The target is a 2'-5' RNA ligase family protein from Actinoplanes: MPHGLVLLPDHPTHDRLTVLATTIAGPAPINTLGPHAPAHVSILHFTGGDPDRIRTRAATRTIKVKPIGLLYAHLAPGDYYVPQGGVYFGLELVRRPALDDLHQAALEWVKEAGAEPLGAVGDDYRPHITLGVTNQPALPDLAEVPTGEIEVTLAFGELGPYGTFPGLAPIVG

The starting binder is a nanobody: QVQLVESGGGLVQAGGSLRLSCAASGSDDIIYLMGWYRQAPGKQRELVAAITESGVTAYADSVKGRFTLSRDNAKNTVYLQMNSLKPEDTAVYYCNVKARGYYWGQGTQVTVSS

This is the structural model for those sequences.
């Protein structure tokens, strides 16, 4: 079972991002935001080792992130995160020092716990807010795309496919 | 399993109004997103409107100002008030909800005559 060290926005921000995700997902959504699929910034995904050692290091932290724009990635079937493939989409973020420091720290923690990183790491790390996966993305109104800073808080849990976190409390209104 | 009951479609003259409703039942899961898509013959299905459980809405540009989406959380029911209907609004309208997964209605025909 993979695990994720992530950053979560507050509930009102999650709701606004849910509307954006619904618009971009278009006519053929595979999965988007929901109570078990929070809007989130992945710091690092990993597998194996001792995840509880990483959980104890992931003390509550709050930072601000800044969107650059929309990010799309076409993923083939068989990916650990998007098993059926599809168009993964999110909000790309400026790789600020606070965010980079968390990513680098997480890489150290994963190594110390005997775990293995998943996905793009180091210089290849592209921080973004996960919004969803779709077969047919649609263009949103540009006014709906956030440009201001977003406050996010560190969290840790088991990672399900399509950006689900079965071990985190559901986001409800 | 979530079950969806759609109603309110039909034939209407241009400039007229219709109100669609969709009631969701049969699930203990929270239904956090409800809305409507539509598909005209020969076209792709498109989002019409969606609403979160807290009342945050999205609308397609083509319907803004004419359609109003509202939600009754106690009844797990979503309502689409469609005003100033145009022939271009002619389509099959599908209720959609997101709980643990996606659920789709069978669709209801809306036909707007000239």
């Amino acid at each position: 079972m993979p695990h994720g060290l992530v950053l979560l926005p507050d509930h009102p921000t999650h709701d606004r991002l849910t509307v954006l995700a619904t618009t971009i997902a278009g006519p053929a959504p595979i999965n988007t935001l929901g109570p078990h699929a929070p809007a989130h910034v992945s710091i690092l995904h990993f597998t194996g080792g001792d995840p509880d050692r990483i959980r104890t290091r992931a003390a509550t932290r709050t930072i601000k992130v800044k969107p650059i724009g929309l990010l799309y990635a076409h993923l083939a079937p068989g990916d650990y995160y998007v098993p059926q493939g599809g168009v993964y989409f999110g909000l790309e973020l400026v790789r600020r020092p606070a965010l980079d420091d968390l990513h680098q720290a997480a890489l150290e923690w994963v190594k110390e716990a005997g775990a293995e990183p998943l996905g793009a790491v180091g210089d290849d790390y592209r921080p973004h807010i996960t919004l969803g996966v779709t077969n047919q993305p649609a263009l949103p109104d540009l006014a709906e795309v956030p440009t201001g800073e977003i406050e996010v808080t560190l969290a840790f849990g088991e990672l399900g496919p399509y950006g689900t976190f079965p071990g985190l409390a559901p986001i409800v209104g | 399993q979530v079950q969806l009951v759609e109603s309110g479609g039909g034939l209407v003259q241009a400039g007229g109004s219709l109100r669609l409703s969709c009631a969701a039942s049969g699930s203990d899961d929270i239904i956090y997103l409800m809305g409507w898509y539509r598909q005209a013959p020969g076209k792709q299905r498109e989002l019409v409107a969606a609403i979160t459980e807290s009342g945050v809405t999205a609308y397609a540009d083509s319907v803004k100002g004419r359609f109003t989406l509202s939600r009754d959380n106690a009844k797990n029911t979503v309502y689409l008030q469609m005003n100033s209907l145009k022939p271009e609004d002619t389509a099959v309208y599908y209720c959609n909800v997101k709980a643990r997964g996606y659920y789709w209605g069978q669709g209801t025909q809306v036909t707007v005559s000239s």

The site centers on a target helix bearing Asp15, Thr18, Val19 and Thr22, alongside a stretch of loop and strand from Gly26 to His36. Numbering runs sequentially along each chain, without an antibody scheme. Every structure and every gain, loss or tie described here is a computational estimate, not a measurement. Each round alters the template, the best design so far.

## Round 1: position 102

Replacing Tyr102 with Leu in CDR3 is expected to reduce affinity. The tyrosine rests against target Pro29 and hydrogen-bonds to target Thr32, including its backbone. Leucine's side chain cannot form such bonds, which may explain why the variant cannot be placed reliably.

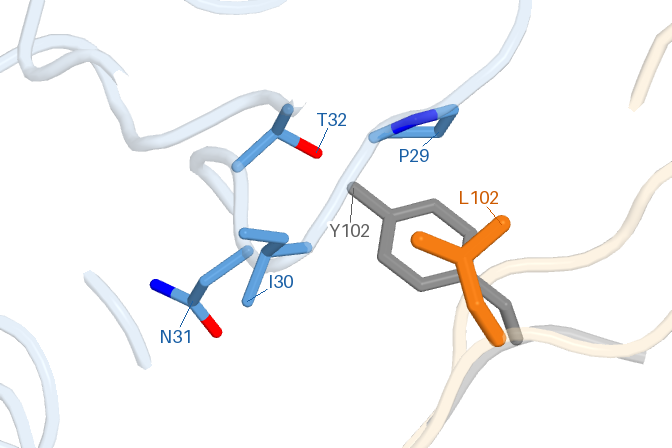
Tyr102 to Leu near target Pro29, Asn31 and Thr32, with the old side chain gray, the new one orange and target residues blue. Each close-up shows one of several predicted models, with close polar atoms joined by dashes; only those that persist from model to model count as bonds in the text.

## Round 2: positions 33 and 50

Leu33 to Gly with Ala50 to Gly is expected to reduce affinity sharply. In CDR1, Leu33 lies against target Thr22, which Ala50 in CDR2 only grazes. No dependable binding arrangement emerges. Glycines remove nonpolar surface and loosen the backbone, but either replacement could be responsible.

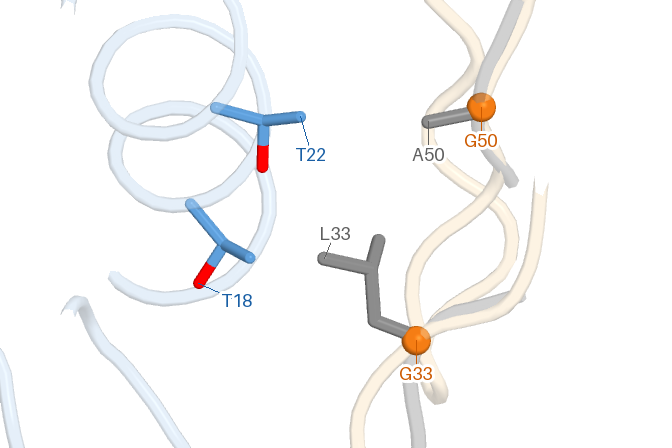
Leu33 to Gly and Ala50 to Gly, overlaid on the earlier pose near target Thr18 and Thr22.

## Round 3: position 28

Asp28 to Glu is expected to leave affinity about the same. Neither acid maintains contact with the target from this CDR1 position, so extra length plausibly matters little. Elsewhere, binder Gln44 gains a hydrogen bond to target Gln136. The starting design remains the template.

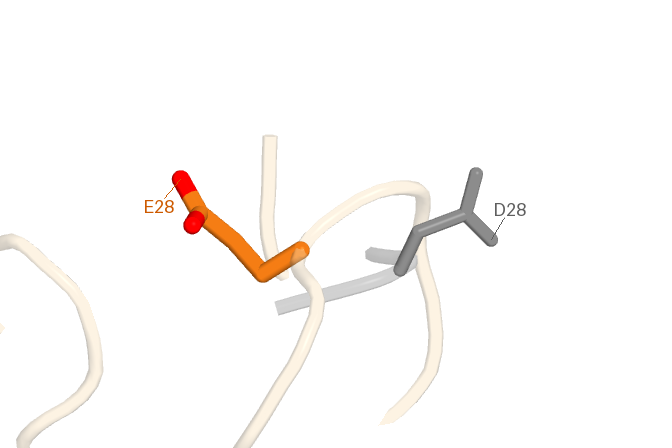
Asp28 to Glu, with the old binder overlaid on the new pose and no target residue close enough to draw.

## Round 4: position 100

With Arg100 to Tyr in CDR3, predicted affinity is essentially unchanged. Arginine skims target His36, whereas tyrosine settles against it, and binder Val56 gains contact with target Arg16. These additions bring no clear benefit, and the template stays.

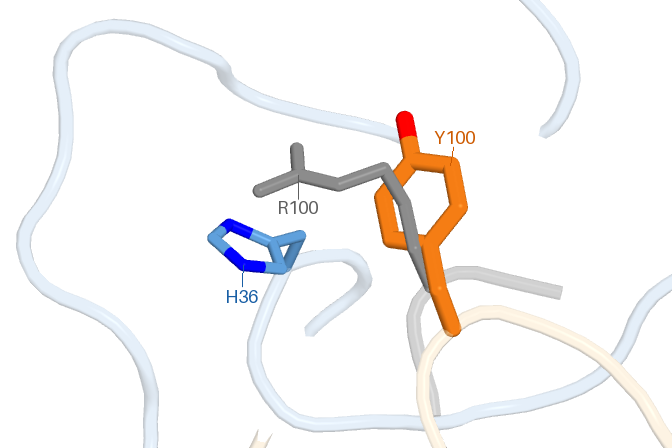
Arg100 to Tyr beside target His36.

## Round 5: position 32

Tyr32 to Asp in CDR1 is also expected to be roughly neutral. Tyrosine covers target Thr18, Gly34 and Pro35, while the shorter aspartate keeps Gly34 and Pro35. Binder Val56 also loses touch with target Val19. The ring seems dispensable in this template, though aspartate is not adopted.

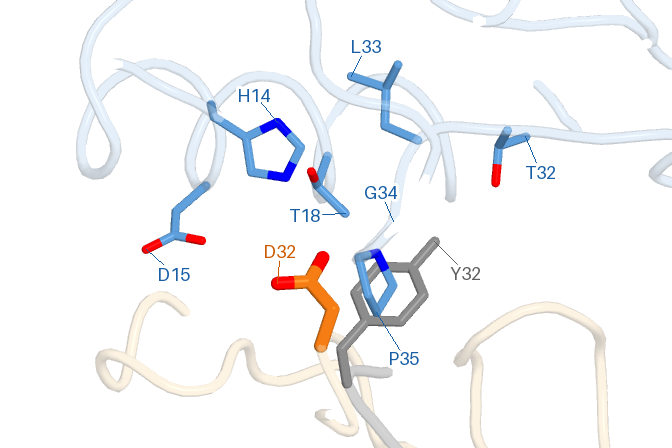
Tyr32 to Asp near target Thr18, Gly34 and Pro35.

## Round 6: position 58

A large drop in affinity is expected from Ala58 to Tyr in CDR2. Alanine's methyl group sits against target Val19, and with tyrosine the binder's placement becomes uncertain. An aromatic ring is probably too bulky this close to the helix.

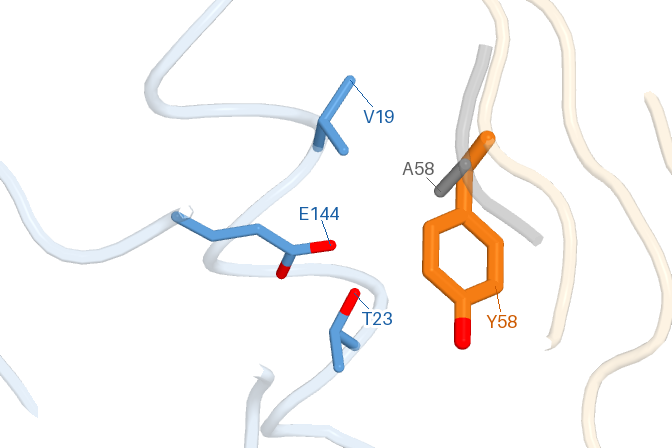
Ala58 to Tyr near target Val19 and Thr23.

## Round 7: positions 58 and 100

Ala58 to Thr with Arg100 to Tyr is expected to enhance affinity, and both enter the template. Thr58 preserves the contact with target Val19 while adding a small polar group. Tyr100 makes no lasting contact here and was neutral alone, which points toward Thr58, although the pair may act together.

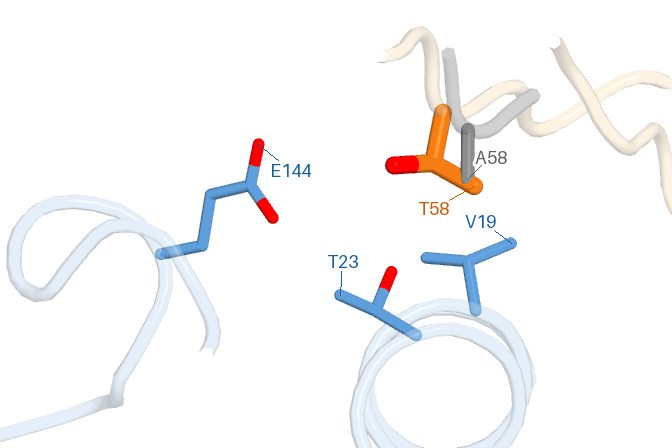
Ala58 to Thr near target Val19 and Thr23.

## Round 8: positions 32 and 50

Tyr32 to Phe with Ala50 to Leu is expected to reduce affinity greatly. In the current template, Tyr32 hydrogen-bonds to target His14 and Thr18, and Ala50 lightly brushes target Thr22. Phenylalanine lacks the hydroxyl and leucine may crowd its neighbors. Either could explain the lack of a credible modelled complex.

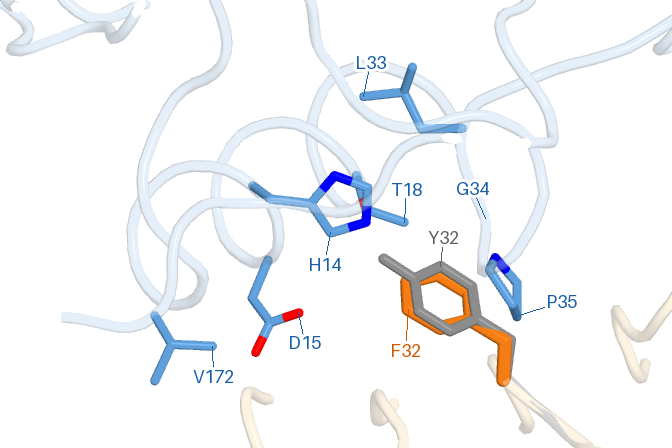
Tyr32 to Phe near target His14, Thr18, Gly34 and Pro35.

## Round 9: position 32

Tyr32 to Arg is expected to reduce affinity. Arginine keeps a hydrogen bond to target His14 and forms a salt bridge with Asp15, but gives up the bond to Thr18 and the packing, including that on Gly34 and Pro35. The charge pair apparently cannot repay those losses; the tolerated aspartate retained Gly34 and Pro35.

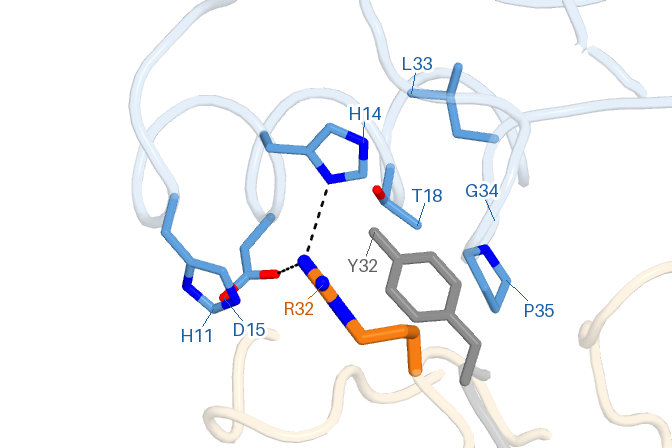
Tyr32 to Arg near target His14, Asp15 and Pro35.

## Round 10: position 53

Glu53 to Thr in CDR2 is expected to enhance affinity substantially and joins the template. Both residues only graze target Val172 and Gly173, so local contacts do not explain the gain. Elsewhere, binder Asp29 gains a hydrogen bond to target His36 and binder Ile30 meets target Pro35, while binder Thr52 leaves target Thr18. Shedding a negative charge near the target's acidic Asp15 might help.

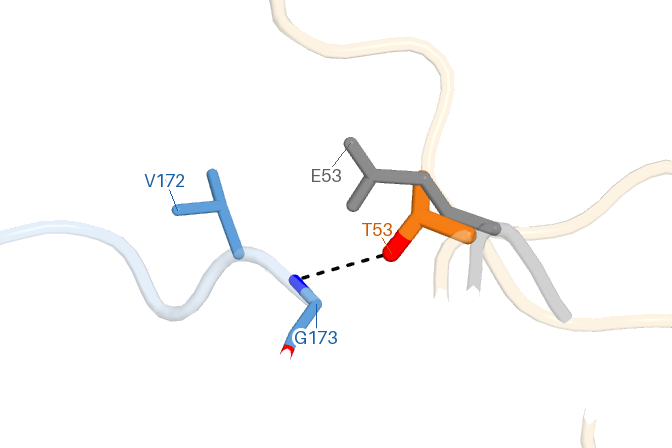
Glu53 to Thr beside target Val172 and Gly173.

## Round 11: positions 32 and 98

Together, Tyr32 to Thr and Lys98 to Gln are expected to reduce affinity markedly. Tyr32 now hydrogen-bonds to target His14, Asp15 and Thr18, and Lys98 in CDR3 to target Asn31. Both new side chains are shorter and may miss these partners. The variant has no trustworthy placement, and the effects cannot be separated.

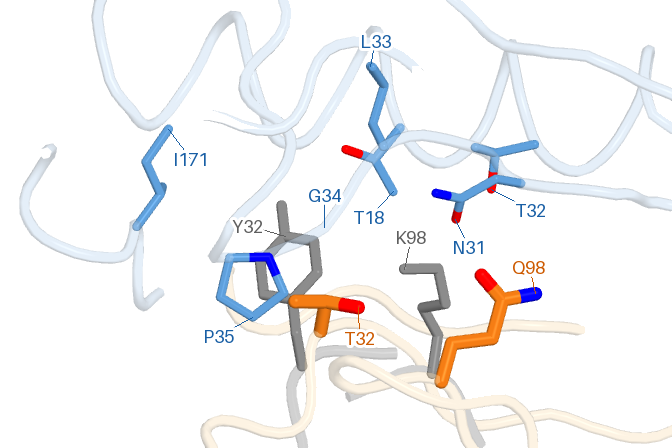
Tyr32 to Thr and Lys98 to Gln, overlaid on the earlier pose near target Thr18, Asn31 and Pro35.

## Round 12: positions 52 and 58

For Thr52 to Lys with Thr58 to Arg, a steep fall in affinity is expected. In CDR2, Thr52 leans on target Asp15, while Thr58 touches target Val19 and hydrogen-bonds to Thr23. No convincing complex results. Long, charged side chains may not fit against the helix, though neither is tested alone.

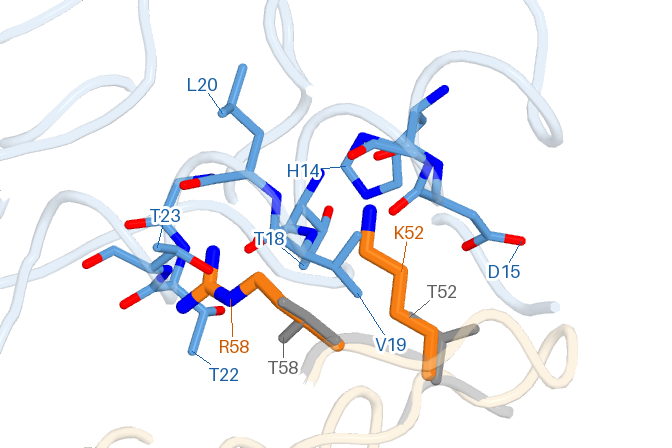
Thr52 to Lys and Thr58 to Arg, overlaid on the earlier pose near target Asp15, Val19 and Thr23.

## Round 13: position 52

Thr52 to Val is expected to enhance affinity and is carried into the template. Valine keeps threonine's branched shape but swaps the hydroxyl for a methyl, and it contacts target Thr18 as well as Asp15. Better nonpolar packing plausibly outweighs the target contacts that binder Asp29 and Ile30 lose.

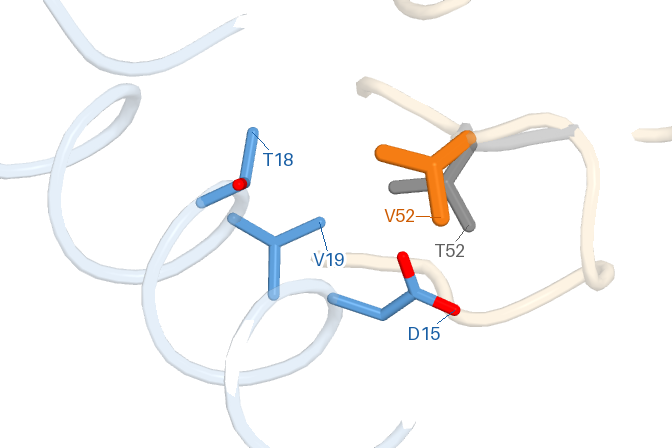
Thr52 to Val near target Asp15, Thr18 and Val19.

## Round 14: position 52

Val52 to Pro is expected to reduce affinity severely. Valine nestles against target Asp15 and Thr18, whereas the proline variant cannot be positioned with confidence. Proline is also small and nonpolar, but it restricts the backbone and lacks an amide hydrogen, so it may distort CDR2.

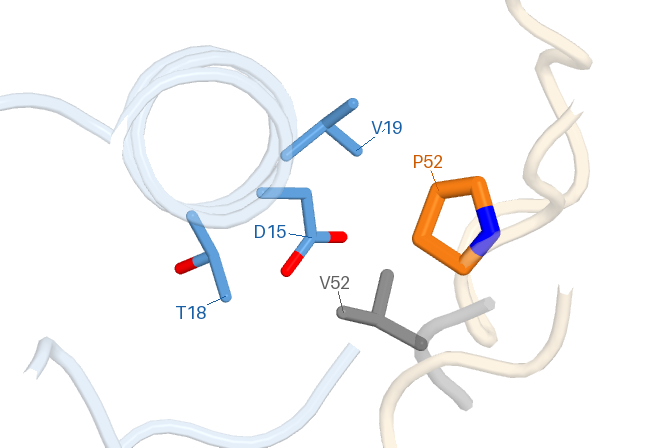
Val52 to Pro near target Asp15, Thr18 and Val19.

## Round 15: position 33

Predicted affinity falls a long way with Leu33 to Gln. The leucine now rests on target Thr18, and glutamine yields no reliable arrangement. Together with the glycine pair in round 2, this suggests a need for nonpolar bulk here.

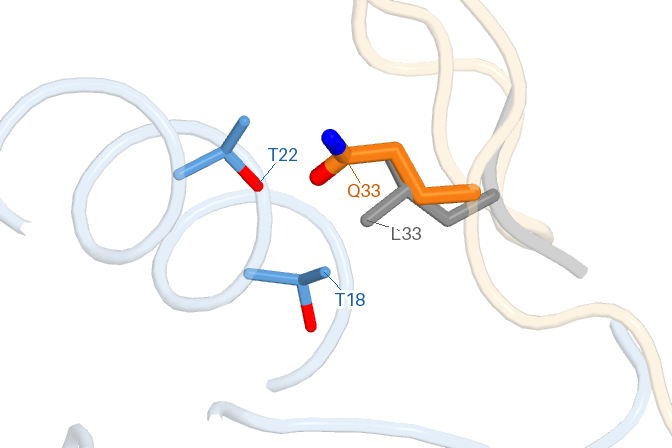
Leu33 to Gln, overlaid on the earlier pose near target Thr18 and Thr22.

## Round 16: position 57

Thr57 to Met in CDR2 is expected to have little effect on affinity. Both side chains only skirt target Val19, suggesting a peripheral position. Binder Leu33 shifts from target Thr18 to Thr22, and binder Asp29 and Ile30 regain target His36 and Pro35, without net benefit. The template keeps threonine.

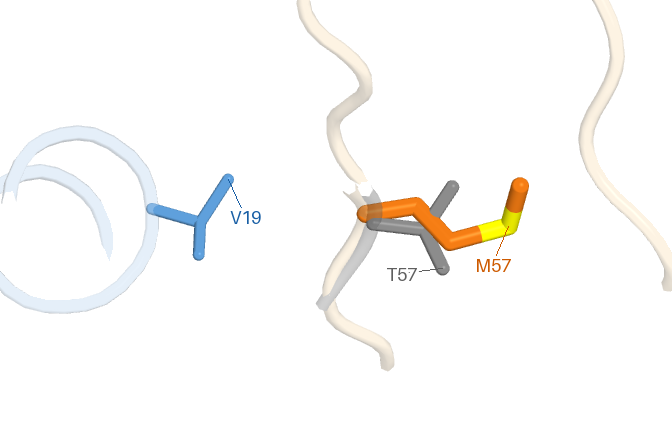
Thr57 to Met near target Val19.

## Round 17: positions 32 and 53

Tyr32 to Ile with Thr53 to Val is expected to reduce affinity considerably. In this template, Tyr32 hydrogen-bonds to target His14, Asp15 and Thr18, and Thr53 to the backbone of target Val172. Both replacements remove a hydroxyl, and either loss could explain why the binder's placement becomes uncertain.

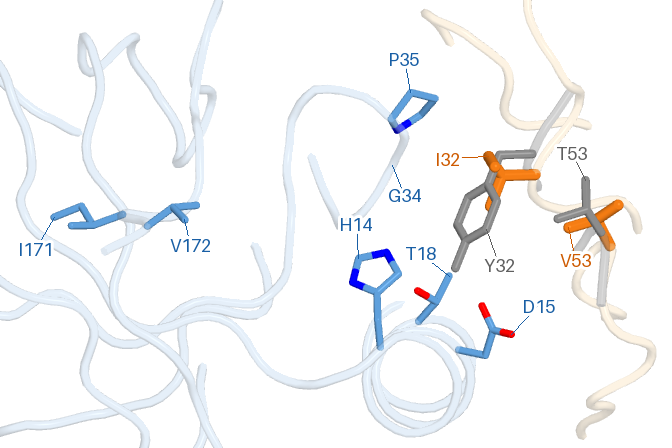
Tyr32 to Ile and Thr53 to Val near target His14, Asp15, Thr18 and Val172.

## What the target asks of a binder

The best design comes from round 13 and carries Val52, Thr53, Thr58 and Tyr100. Its interface is confidently modelled, and its predicted affinity is far above that of the start.

Final sequence: QVQLVESGGGLVQAGGSLRLSCAASGSDDIIYLMGWYRQAPGKQRELVAAIVTSGVTTYADSVKGRFTLSRDNAKNTVYLQMNSLKPEDTAVYYCNVKAYGYYWGQGTQVTVSS

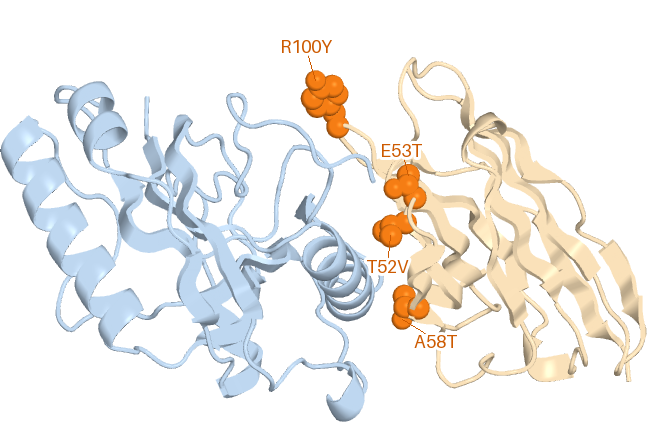
The final complex, with the target pale blue, the binder pale orange and side chains that differ from the start as orange spheres.

Along the target helix, the predictions favor compact CDR2 side chains: nonpolar Val52 against Asp15 and Thr18, and Thr58 against Val19 with a hydrogen bond to Thr23. They strongly prefer threonine to glutamate at binder position 53, near target Val172. Binder Leu33 supplies nonpolar bulk against the same helix.

The predictions also favor keeping the binder's tyrosines at 32 and 102. Tyr32 combines hydrogen bonds to the helix with packing on target Gly34 and Pro35, although aspartate was tolerated in the starting design. Tyr102 pairs ring packing on target Pro29 with hydrogen bonds to target Thr32. Binder Ser54 and Lys98 bond to target Asp15 and Asn31, but their individual worth is untested.

Binder positions 28, 57 and 100 appear tolerant of the replacements tried. The predictions argue against a bulky ring at 58, proline at 52, glutamine at 33, leucine at 102, and trading Tyr32's broad contact for a salt bridge.